The target is the TIR-like domain of ThsB, a bacterial Thoeris protein: MSKEYNVFISHAWSYHSELEDLRRLIDARAYFKAEYSEVSRDKPINSISAPYIKTVLKKKILESNIIIGLAGMYASHSDWMEWELQTAFDNNIPIIGVVPRGALRISATVSSRAIEVVRWNTESIISAIRKNSI

The starting design is a helical minibinder of 93 residues: DFAAALRLLSRLSVADLREVFRRAFGAGPRTERVYAEFKRLVAEWKRTLSPREFGRRILEFLRERGFGLRELGFFLFEAEKIEERERAERARR

The predicted pose of the binder on its target:
Amino acid sequence: MSKEYNVFISHAWSYHSELEDLRRLIDARAYFKAEYSEVSRDKPINSISAPYIKTVLKKKILESNIIIGLAGMYASHSDWMEWELQTAFDNNIPIIGVVPRGALRISATVSSRAIEVVRWNTESIISAIRKNSI
Amino acid sequence: DFAAALRLLSRLSVADLREVFRRAFGAGPRTERVYAEFKRLVAEWKRTLSPREFGRRILEFLRERGFGLRELGFFLFEAEKIEERERAERARR
Repeated sequence: MSKEYNVFISHAWSYHSELEDLRRLIDARAYFKAEYSEVSRDKPINSISAPYIKTVLKKKILESNIIIGLAGMYASHSDWMEWELQTAFDNNIPIIGVVPRGALRISATVSSRAIEVVRWNTESIISAIRKNSI
Repeated sequence: DFAAALRLLSRLSVADLREVFRRAFGAGPRTERVYAEFKRLVAEWKRTLSPREFGRRILEFLRERGFGLRELGFFLFEAEKIEERERAERARR
């Protein structure tokens, strides 16, 4: 079958519903397989620390074939999303931007680090993933 | 360490905590709605809970609303940065 792509989606929590929509859009595409690299929501709280989460996120980013930046112009980027994108950028993990559904433009935090920015469109997103993934 | 991060949250003002919400979760109506709910509870927590329990209650509040470990880590990281800034400001006076 087709290659499986390990995708890390960098987003601010304020775009959580758009994240879910993006996953559904990608997952609905026949003959394309993506695995989403993310920290589990189910792990116990009592062992969390900021350094630990940062270490786990860096590992997830470095294991990814591609990073998707998902942030619209009107929502402030989070410092943490910027850190994720900078980490990928500094380690030569390719970044593409996806303009959130209904947004006019993507955040500058994403566009300044992305190889390519695409509209909210299945074929554009899939093509960008295939073209730019390592 | 985690225990220190929990106690750190009790040292932040309500205004500082709003900034933590915005930095960790992104600005916008969804974040402000969660903050508004938080704000209605925080005064009682500050009055009745130890510093460590205060921090834990905040993380539990967020977890109940669907925030995962990534978002909780973001929250703690931003809180540490803001608290460090406030400490530095006080030291210069």

The site on the target includes a loop bearing Trp13 and Ser14, flanked by His11 and Glu18. It extends over a nonpolar surface formed by Ile45, Ile48, Ala50, Ile53 and Leu57, and along the stretch from Tyr74 to Glu84, which contains Trp80. The binder approaches mainly with its fifth helix, supported by loops and neighboring helices.

Nothing here is measured: all structures and changes in binding are computational predictions. Each trial alters the working design, the best one so far, and its substitutions are carried forward only where stated.

## Trial 1: Asp16Glu and Leu69Thr

Binder Asp16, in helix 2, has no steady contact with the target, while Leu69, in helix 5, rests against target Val39, Lys43 and Ile48. Under Asp16Glu and Leu69Thr, predicted affinity goes up, and both enter the working design.

Thr69 keeps those neighbors, adds target Ile53 and hydrogen bonds to the backbone of Ser40. The binder's Glu16 stays out of contact, so the threonine hydroxyl is a plausible explanation, although neither substitution is tested alone.

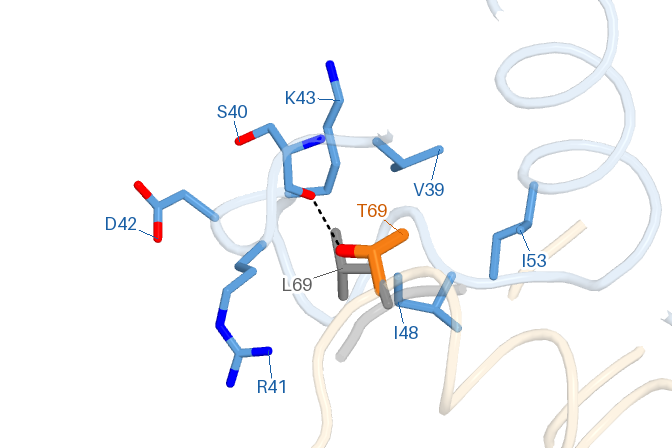
Leu69Thr near target Val39, Ser40, Ile48 and Ile53, with the old side chain gray, the new one orange and target residues blue. Throughout, dashed lines are the polar contacts of just the one model drawn; the text follows the consensus of the predictions, so the two can differ.

## Trial 2: Arg63Met and Phe67Trp

Binder Arg63, in helix 4, hydrogen bonds to the backbone of target Lys43 and touches Ile45. Phe67, in the binder's next loop, lies against target Trp13. Predicted binding after Arg63Met and Phe67Trp is far worse than that of the working design.

The variant cannot be placed reliably. Methionine's inability to donate that hydrogen bond could matter, as could tryptophan's bulk.

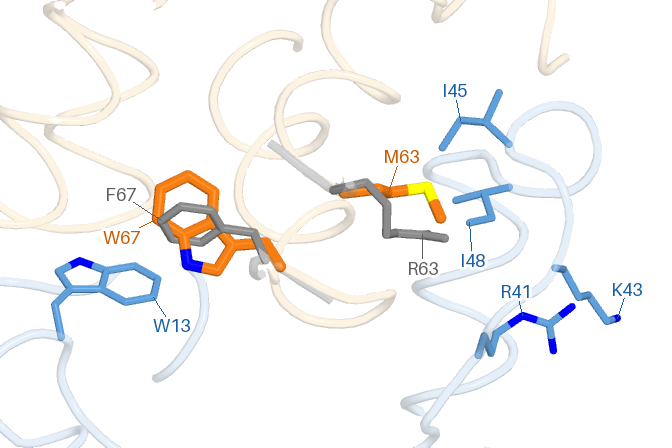
Arg63Met and Phe67Trp with target Trp13, Lys43 and Ile45.

## Trial 3: Arg23Lys

Arg23, in binder helix 2, only grazes target Ser78 and Asp79. With Arg23Lys in place, the binder is predicted to bind about as before, and arginine stays.

Lys23 forms a salt bridge and a backbone-to-backbone hydrogen bond with target Asp79. Elsewhere, contacts are gained at target Trp13 and Ser14 but lost at Ile48 and His11, so the changes may cancel.

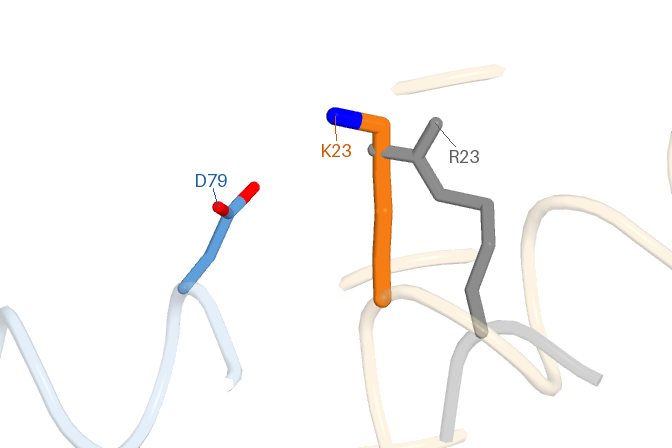
Arg23Lys beside target Asp79.

## Trial 4: Arg70Gln

Arg70, in binder helix 5, hydrogen bonds to both the backbone and the side chain of target His11 and forms a salt bridge with Glu84. Carrying Arg70Gln, the binder forms a predicted interaction far weaker than that of the working design.

No dependable arrangement of the complex emerges. Glutamine can donate hydrogen bonds, but it is shorter and uncharged, so it probably cannot serve both partners.

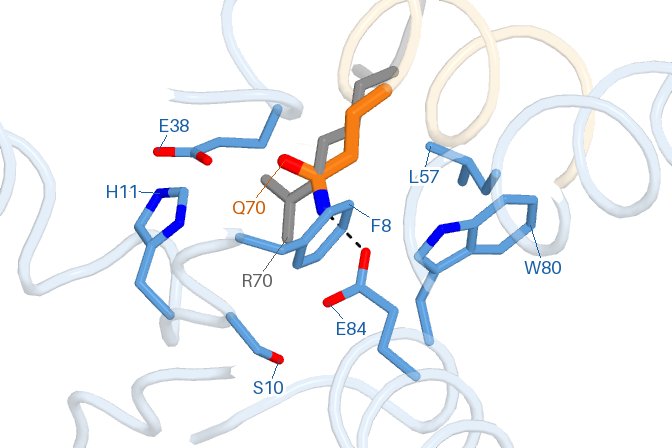
Arg70Gln among target Ser10, His11, Trp80 and Glu84.

## Trial 5: Leu59Asp and Glu80Val

Leu59, in binder helix 4, leans on target Ile45, and Glu80, in helix 5, brushes target Ala50 and Pro51. Under Leu59Asp and Glu80Val, computed affinity drops sharply.

The variant's position is uncertain. A carboxylate beside isoleucine may lose hydration without gaining a partner, but that effect cannot be separated from the valine's.

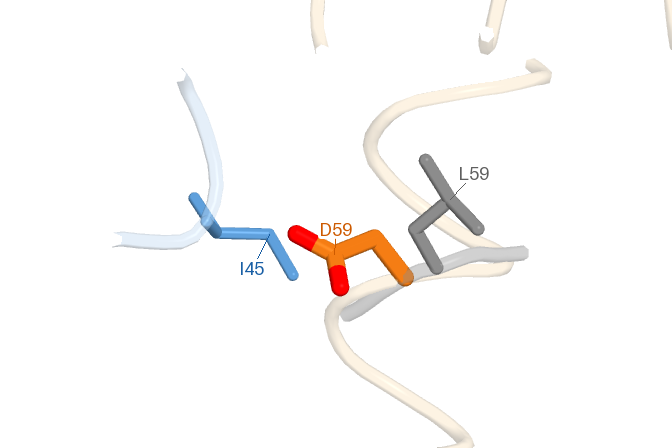
Leu59Asp near target Ile45, with the variant overlaid on the earlier design's pose.

## Trial 6: Phe2Tyr and Gly73Val

Phe2, in binder helix 1, sits against target Ile45 and Asn46. Gly73, in helix 5, scarcely reaches target Ile53 and Trp80. Modelled binding after Phe2Tyr and Gly73Val is worse than that of the working design.

The complex is too uncertain to show why. The added hydroxyl may fit poorly, or valine, which branches close to the backbone, may sit awkwardly in the helix.

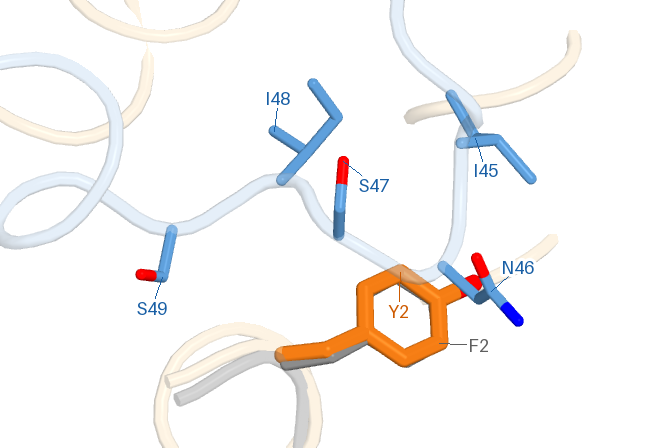
Phe2Tyr near target Ile45 and Asn46, superimposed on the earlier design's pose.

## Trial 7: Gly68Ser

Gly68, in the loop before binder helix 5, makes glancing contact with target Arg41. Once Gly68Ser is made, the binder is expected to bind more loosely.

Ser68 still only skims Arg41. Binder Thr31 gains contact with target Trp13, but Thr69 loses target Lys43, and Arg70 loses its bond to the target's His11 backbone. Glycine may permit a turn that positions the start of helix 5.

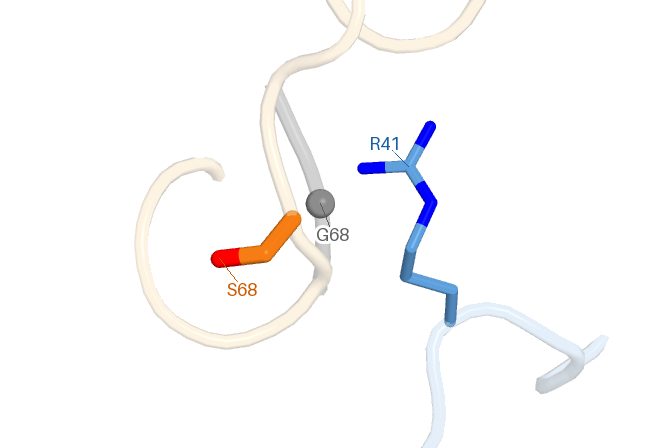
Gly68Ser beside target Arg41.

## Trial 8: Gly73Leu

With no side chain, binder Gly73 offers little to nearby target Ile53 and Trp80. Carrying Gly73Leu, the binder forms a stronger predicted interaction, and the leucine joins the working design.

Leu73 nestles among target Ile45, Ile48, Ala50 and Ile53. The binder shifts, gaining contacts at target Ser14, Tyr15 and Ser76, while its own Phe2, Leu59 and Arg63 give some up. Filling a nonpolar gap probably outweighs those losses. There is evidently room here, so trial 6 may reflect valine's shape or the accompanying Phe2Tyr.

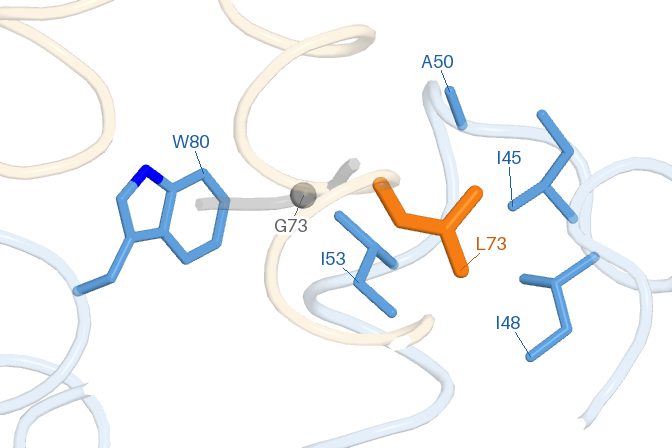
Gly73Leu among target Ile45, Ile48, Ala50, Ile53 and Trp80.

## Trial 9: Phe25Ala and Glu80Pro

The backbone of binder loop residue Phe25 hydrogen bonds to target Ser76, and binder Glu80 lightly touches target Pro51. Under Phe25Ala and Glu80Pro, predicted affinity falls steeply.

No reliable binding geometry is found. Proline may disrupt helix 5, and removing the phenyl ring may loosen the loop, but the trial cannot distinguish these causes.

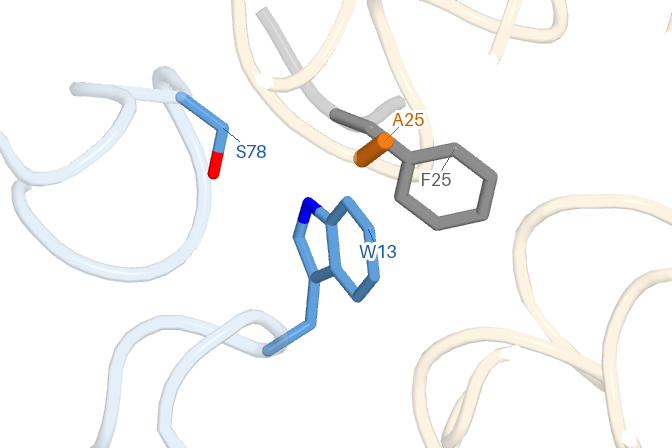
Phe25Ala near target Trp13 and Ser78, laid over the earlier design's pose.

## Trial 10: Phe67Asn and Arg70Tyr

Binder Phe67 contacts target Trp13, while Arg70 links target His11 and Glu84. Computed binding after Phe67Asn and Arg70Tyr is much worse than that of the working design.

The new contacts cannot be established. Asparagine removes an aromatic surface and tyrosine removes a positive charge, and either could be costly.

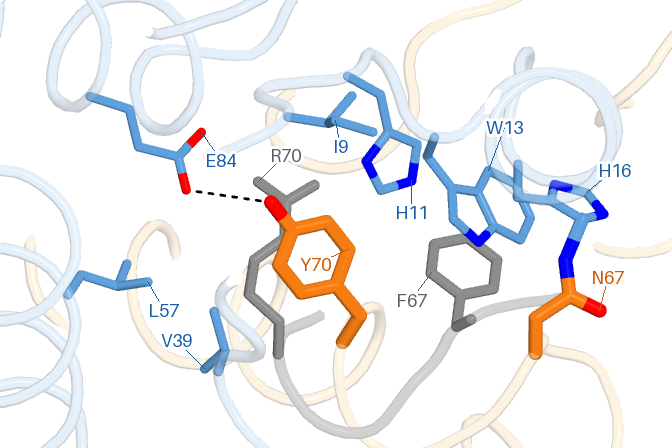
Phe67Asn and Arg70Tyr with target His11, Trp13 and Glu84.

## Trial 11: Gly26Glu

Gly26, in the loop between binder helices 2 and 3, has only marginal contact with target Ser76 and Ser78. With Gly26Glu, the binder is predicted to bind far more tightly, and this becomes the working design.

Glu26 fits against target Ala12, Trp13, Ala75 and Ser78, and hydrogen bonds to the backbones of Trp13 and Ser14 and to the Ser14 side chain. A carboxylate readily accepts bonds from backbone amides and hydroxyls, which likely explains the gain. Other contacts rearrange: the binder's Arg65 backbone now bonds to target Trp13, while Phe25 releases target Ser76.

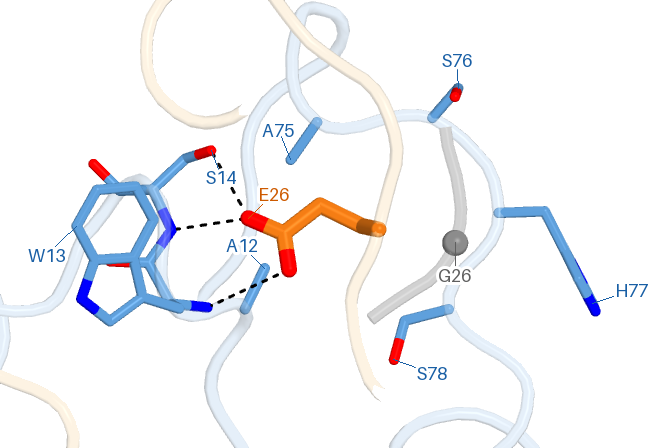
Gly26Glu among target Ala12, Trp13, Ser14, Ala75 and Ser78.

## Trial 12: Pro29Ala and Phe67Leu

Pro29, in binder helix 3, rests on target Tyr74, and Phe67 on target Trp13. Carrying Pro29Ala and Phe67Leu, the binder forms a far weaker modelled interaction.

Its placement is unresolved. Every variant lacking Phe67 has fared badly, suggesting that a phenyl ring suits Trp13, but each carries a second substitution. Here, losing proline's rigidity could also matter.

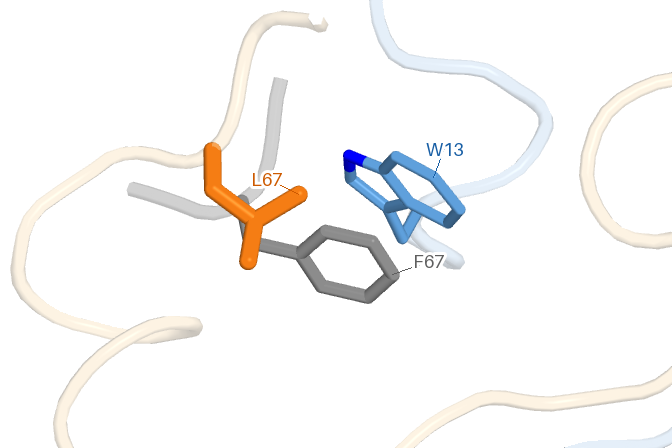
Phe67Leu beside target Trp13.

## Trial 13: Arg65Glu

Arg65, in binder helix 4, hydrogen bonds through its backbone to target Trp13. Under Arg65Glu, predicted affinity goes down greatly.

No trustworthy complex results. The earlier contact does not explain this, since glutamate has the same backbone. Reversing the charge might disturb the binder's own fold.

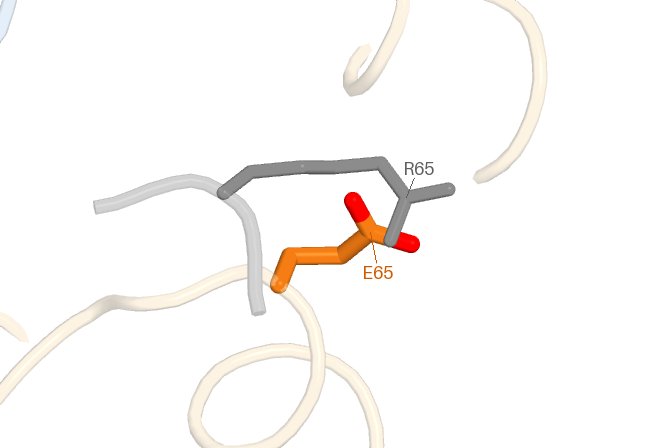
Arg65Glu, with no target residue near enough to be drawn.

## Trial 14: Phe77Tyr

Phe77, in binder helix 5, lies against target Ile53 and Trp80. Predicted binding after Phe77Tyr is on par with that of the working design, which keeps phenylalanine.

Tyr77 retains both partners and adds target Lys54, while binder Thr31 loses target Trp13 and Leu73 loses target Ile45. The ring seems to do the same job with or without a hydroxyl.

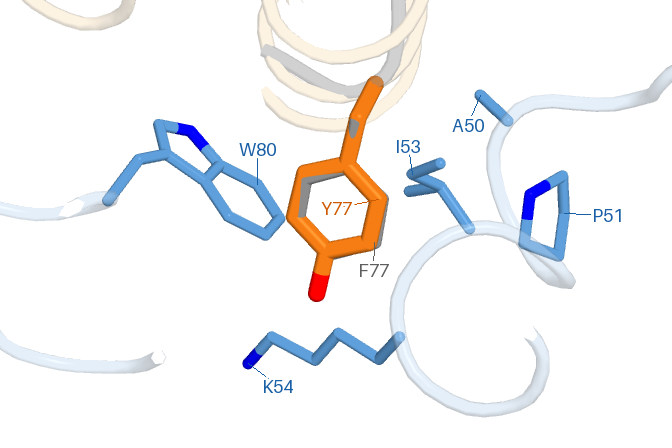
Phe77Tyr with target Ile53, Lys54 and Trp80.

## Trial 15: Arg30Lys

Arg30, in binder helix 3, lies along target Trp13 and Ser14, bonds to the Ser14 backbone and forms a salt bridge with Glu18. Once Arg30Lys is made, the binder is expected to hold the target more loosely.

Lys30 keeps the packing and the hydrogen bond but lacks the salt bridge, and contacts around target Ile45 and Ile48 reshuffle. Positive charge alone seems insufficient, perhaps because arginine's longer, forked side chain reaches both polar partners at once.

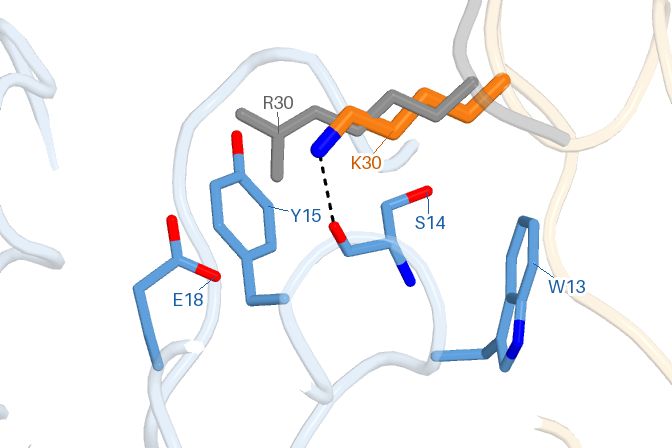
Arg30Lys with target Trp13, Ser14, Tyr15 and Glu18.

## Trial 16: Phe77Leu

The ring of binder Phe77 spans target Ile53 and Trp80. Carrying Phe77Leu, the binder forms a computed interaction much weaker than that of the working design.

Leu77 touches target Ala50 and Trp80 but loses Ile53. Among other changes, binder Arg70 loses its bond to the side chain of target His11. Since tyrosine is tolerated, a broad aromatic face probably helps seat this helix.

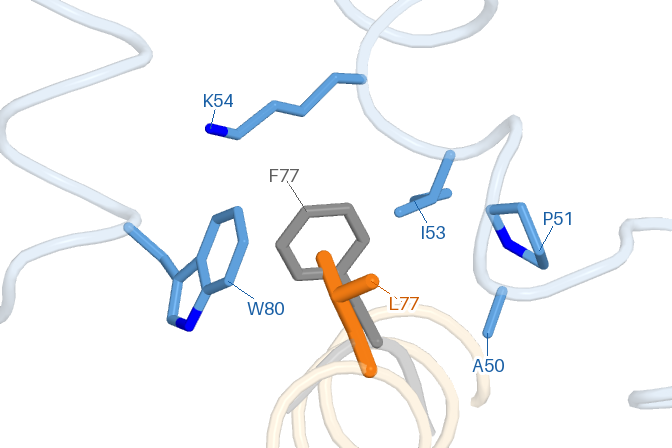
Phe77Leu with target Ala50, Ile53 and Trp80.

## Trial 17: Phe74Gln

Phe74, in binder helix 5, presses against target Ile53, Leu57 and Trp80. Under Phe74Gln, modelled affinity falls by a wide margin.

The variant has no well-defined position on the target. A polar amide is probably a poor replacement for a ring among these nonpolar side chains.

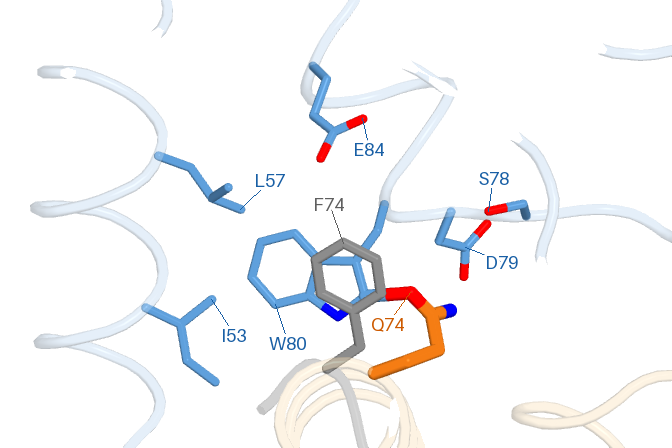
Phe74Gln among target Ile53, Leu57 and Trp80.

## Trial 18: Glu26Leu

Binder Glu26 hydrogen bonds to target Trp13 and Ser14 while touching Ala12, Ala75 and Ser78. Predicted binding after Glu26Leu is far worse than that of the working design.

The complex cannot be modelled with confidence. Leucine's side chain supplies bulk but accepts no hydrogen bonds, suggesting that glutamate's advantage over glycine depends on its carboxylate.

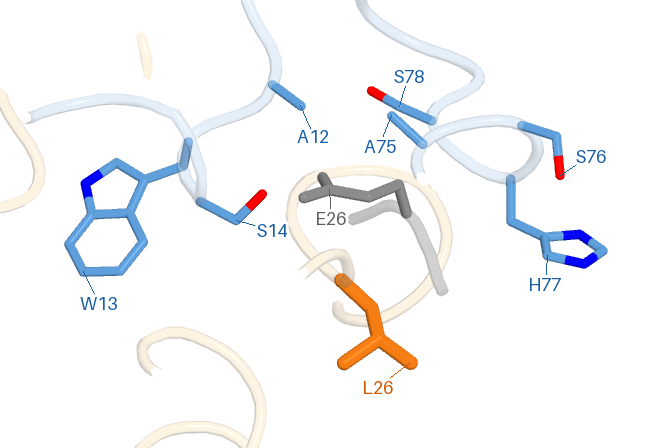
Glu26Leu among target Ala12, Trp13, Ser14 and Ser78.

## Trial 19: Arg70Ala

Binder Arg70 still engages target His11 and Glu84. With Arg70Ala, the binder is predicted to bind far more loosely.

Its orientation is left uncertain. Alanine removes the charge and the side-chain hydrogen bonds, and together with the glutamine result this suggests a need for arginine's long, charged side chain.

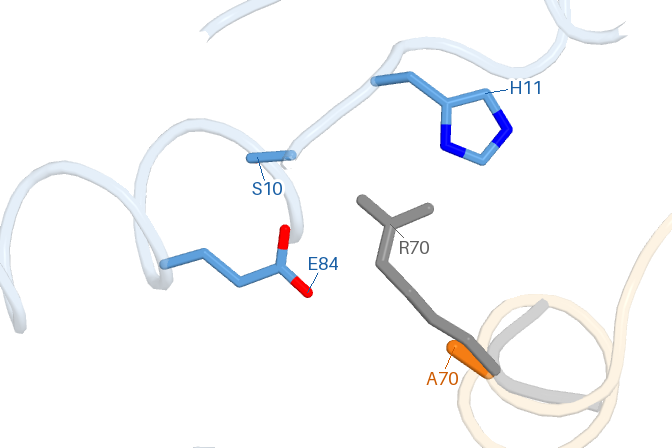
Arg70Ala near target Ser10, His11 and Glu84, overlaid on the earlier design's pose.

## The final design and what the target favors

The best design overall is the one from trial 11: DFAAALRLLSRLSVAELREVFRRAFEAGPRTERVYAEFKRLVAEWKRTLSPREFGRRILEFLRERGFGTRELLFFLFEAEKIEERERAERARR

It carries Asp16Glu, Gly26Glu, Leu69Thr and Gly73Leu. Its interface is modelled confidently, and its predicted binding is far better than that of the starting design.

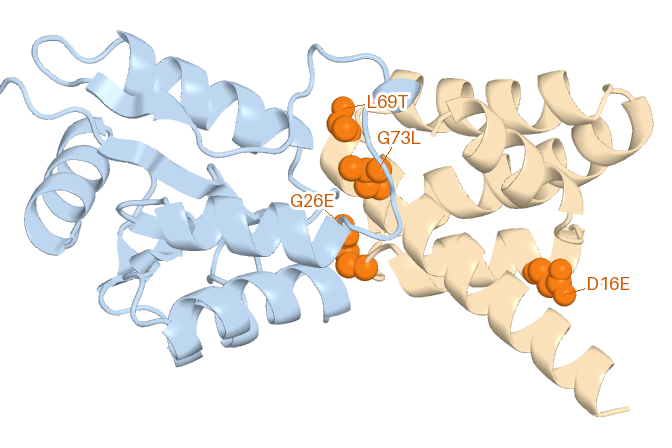
The final complex, with the target pale blue, the binder pale orange and side chains that differ from the start shown as orange spheres.

The predictions favor a binder that combines well-placed polar groups with a nonpolar helix face. On the polar side, they favor glutamate at binder position 26 to accept hydrogen bonds from target Trp13 and Ser14, arginine at 30 to link target Ser14 and Glu18, and arginine at 70 to link target His11 and Glu84.

Along helix 5, they favor leucine at 73, phenylalanine at 74 and either phenylalanine or tyrosine at 77, together covering the target's isoleucines, Leu57 and Trp80. Glycine is preferred over serine at 68, just before that helix. Threonine at 69 and phenylalanine at 67 also look suitable, though the evidence for them comes only from paired substitutions.

The predictions argue against shortening or neutralizing the charged side chains at 26, 30 and 70, putting a polar amide at 74, removing the ring at 77, or reversing the charge at 65. Even apparently conservative exchanges, such as lysine for arginine or leucine for phenylalanine, can weaken predicted binding where reach and shape seem to matter.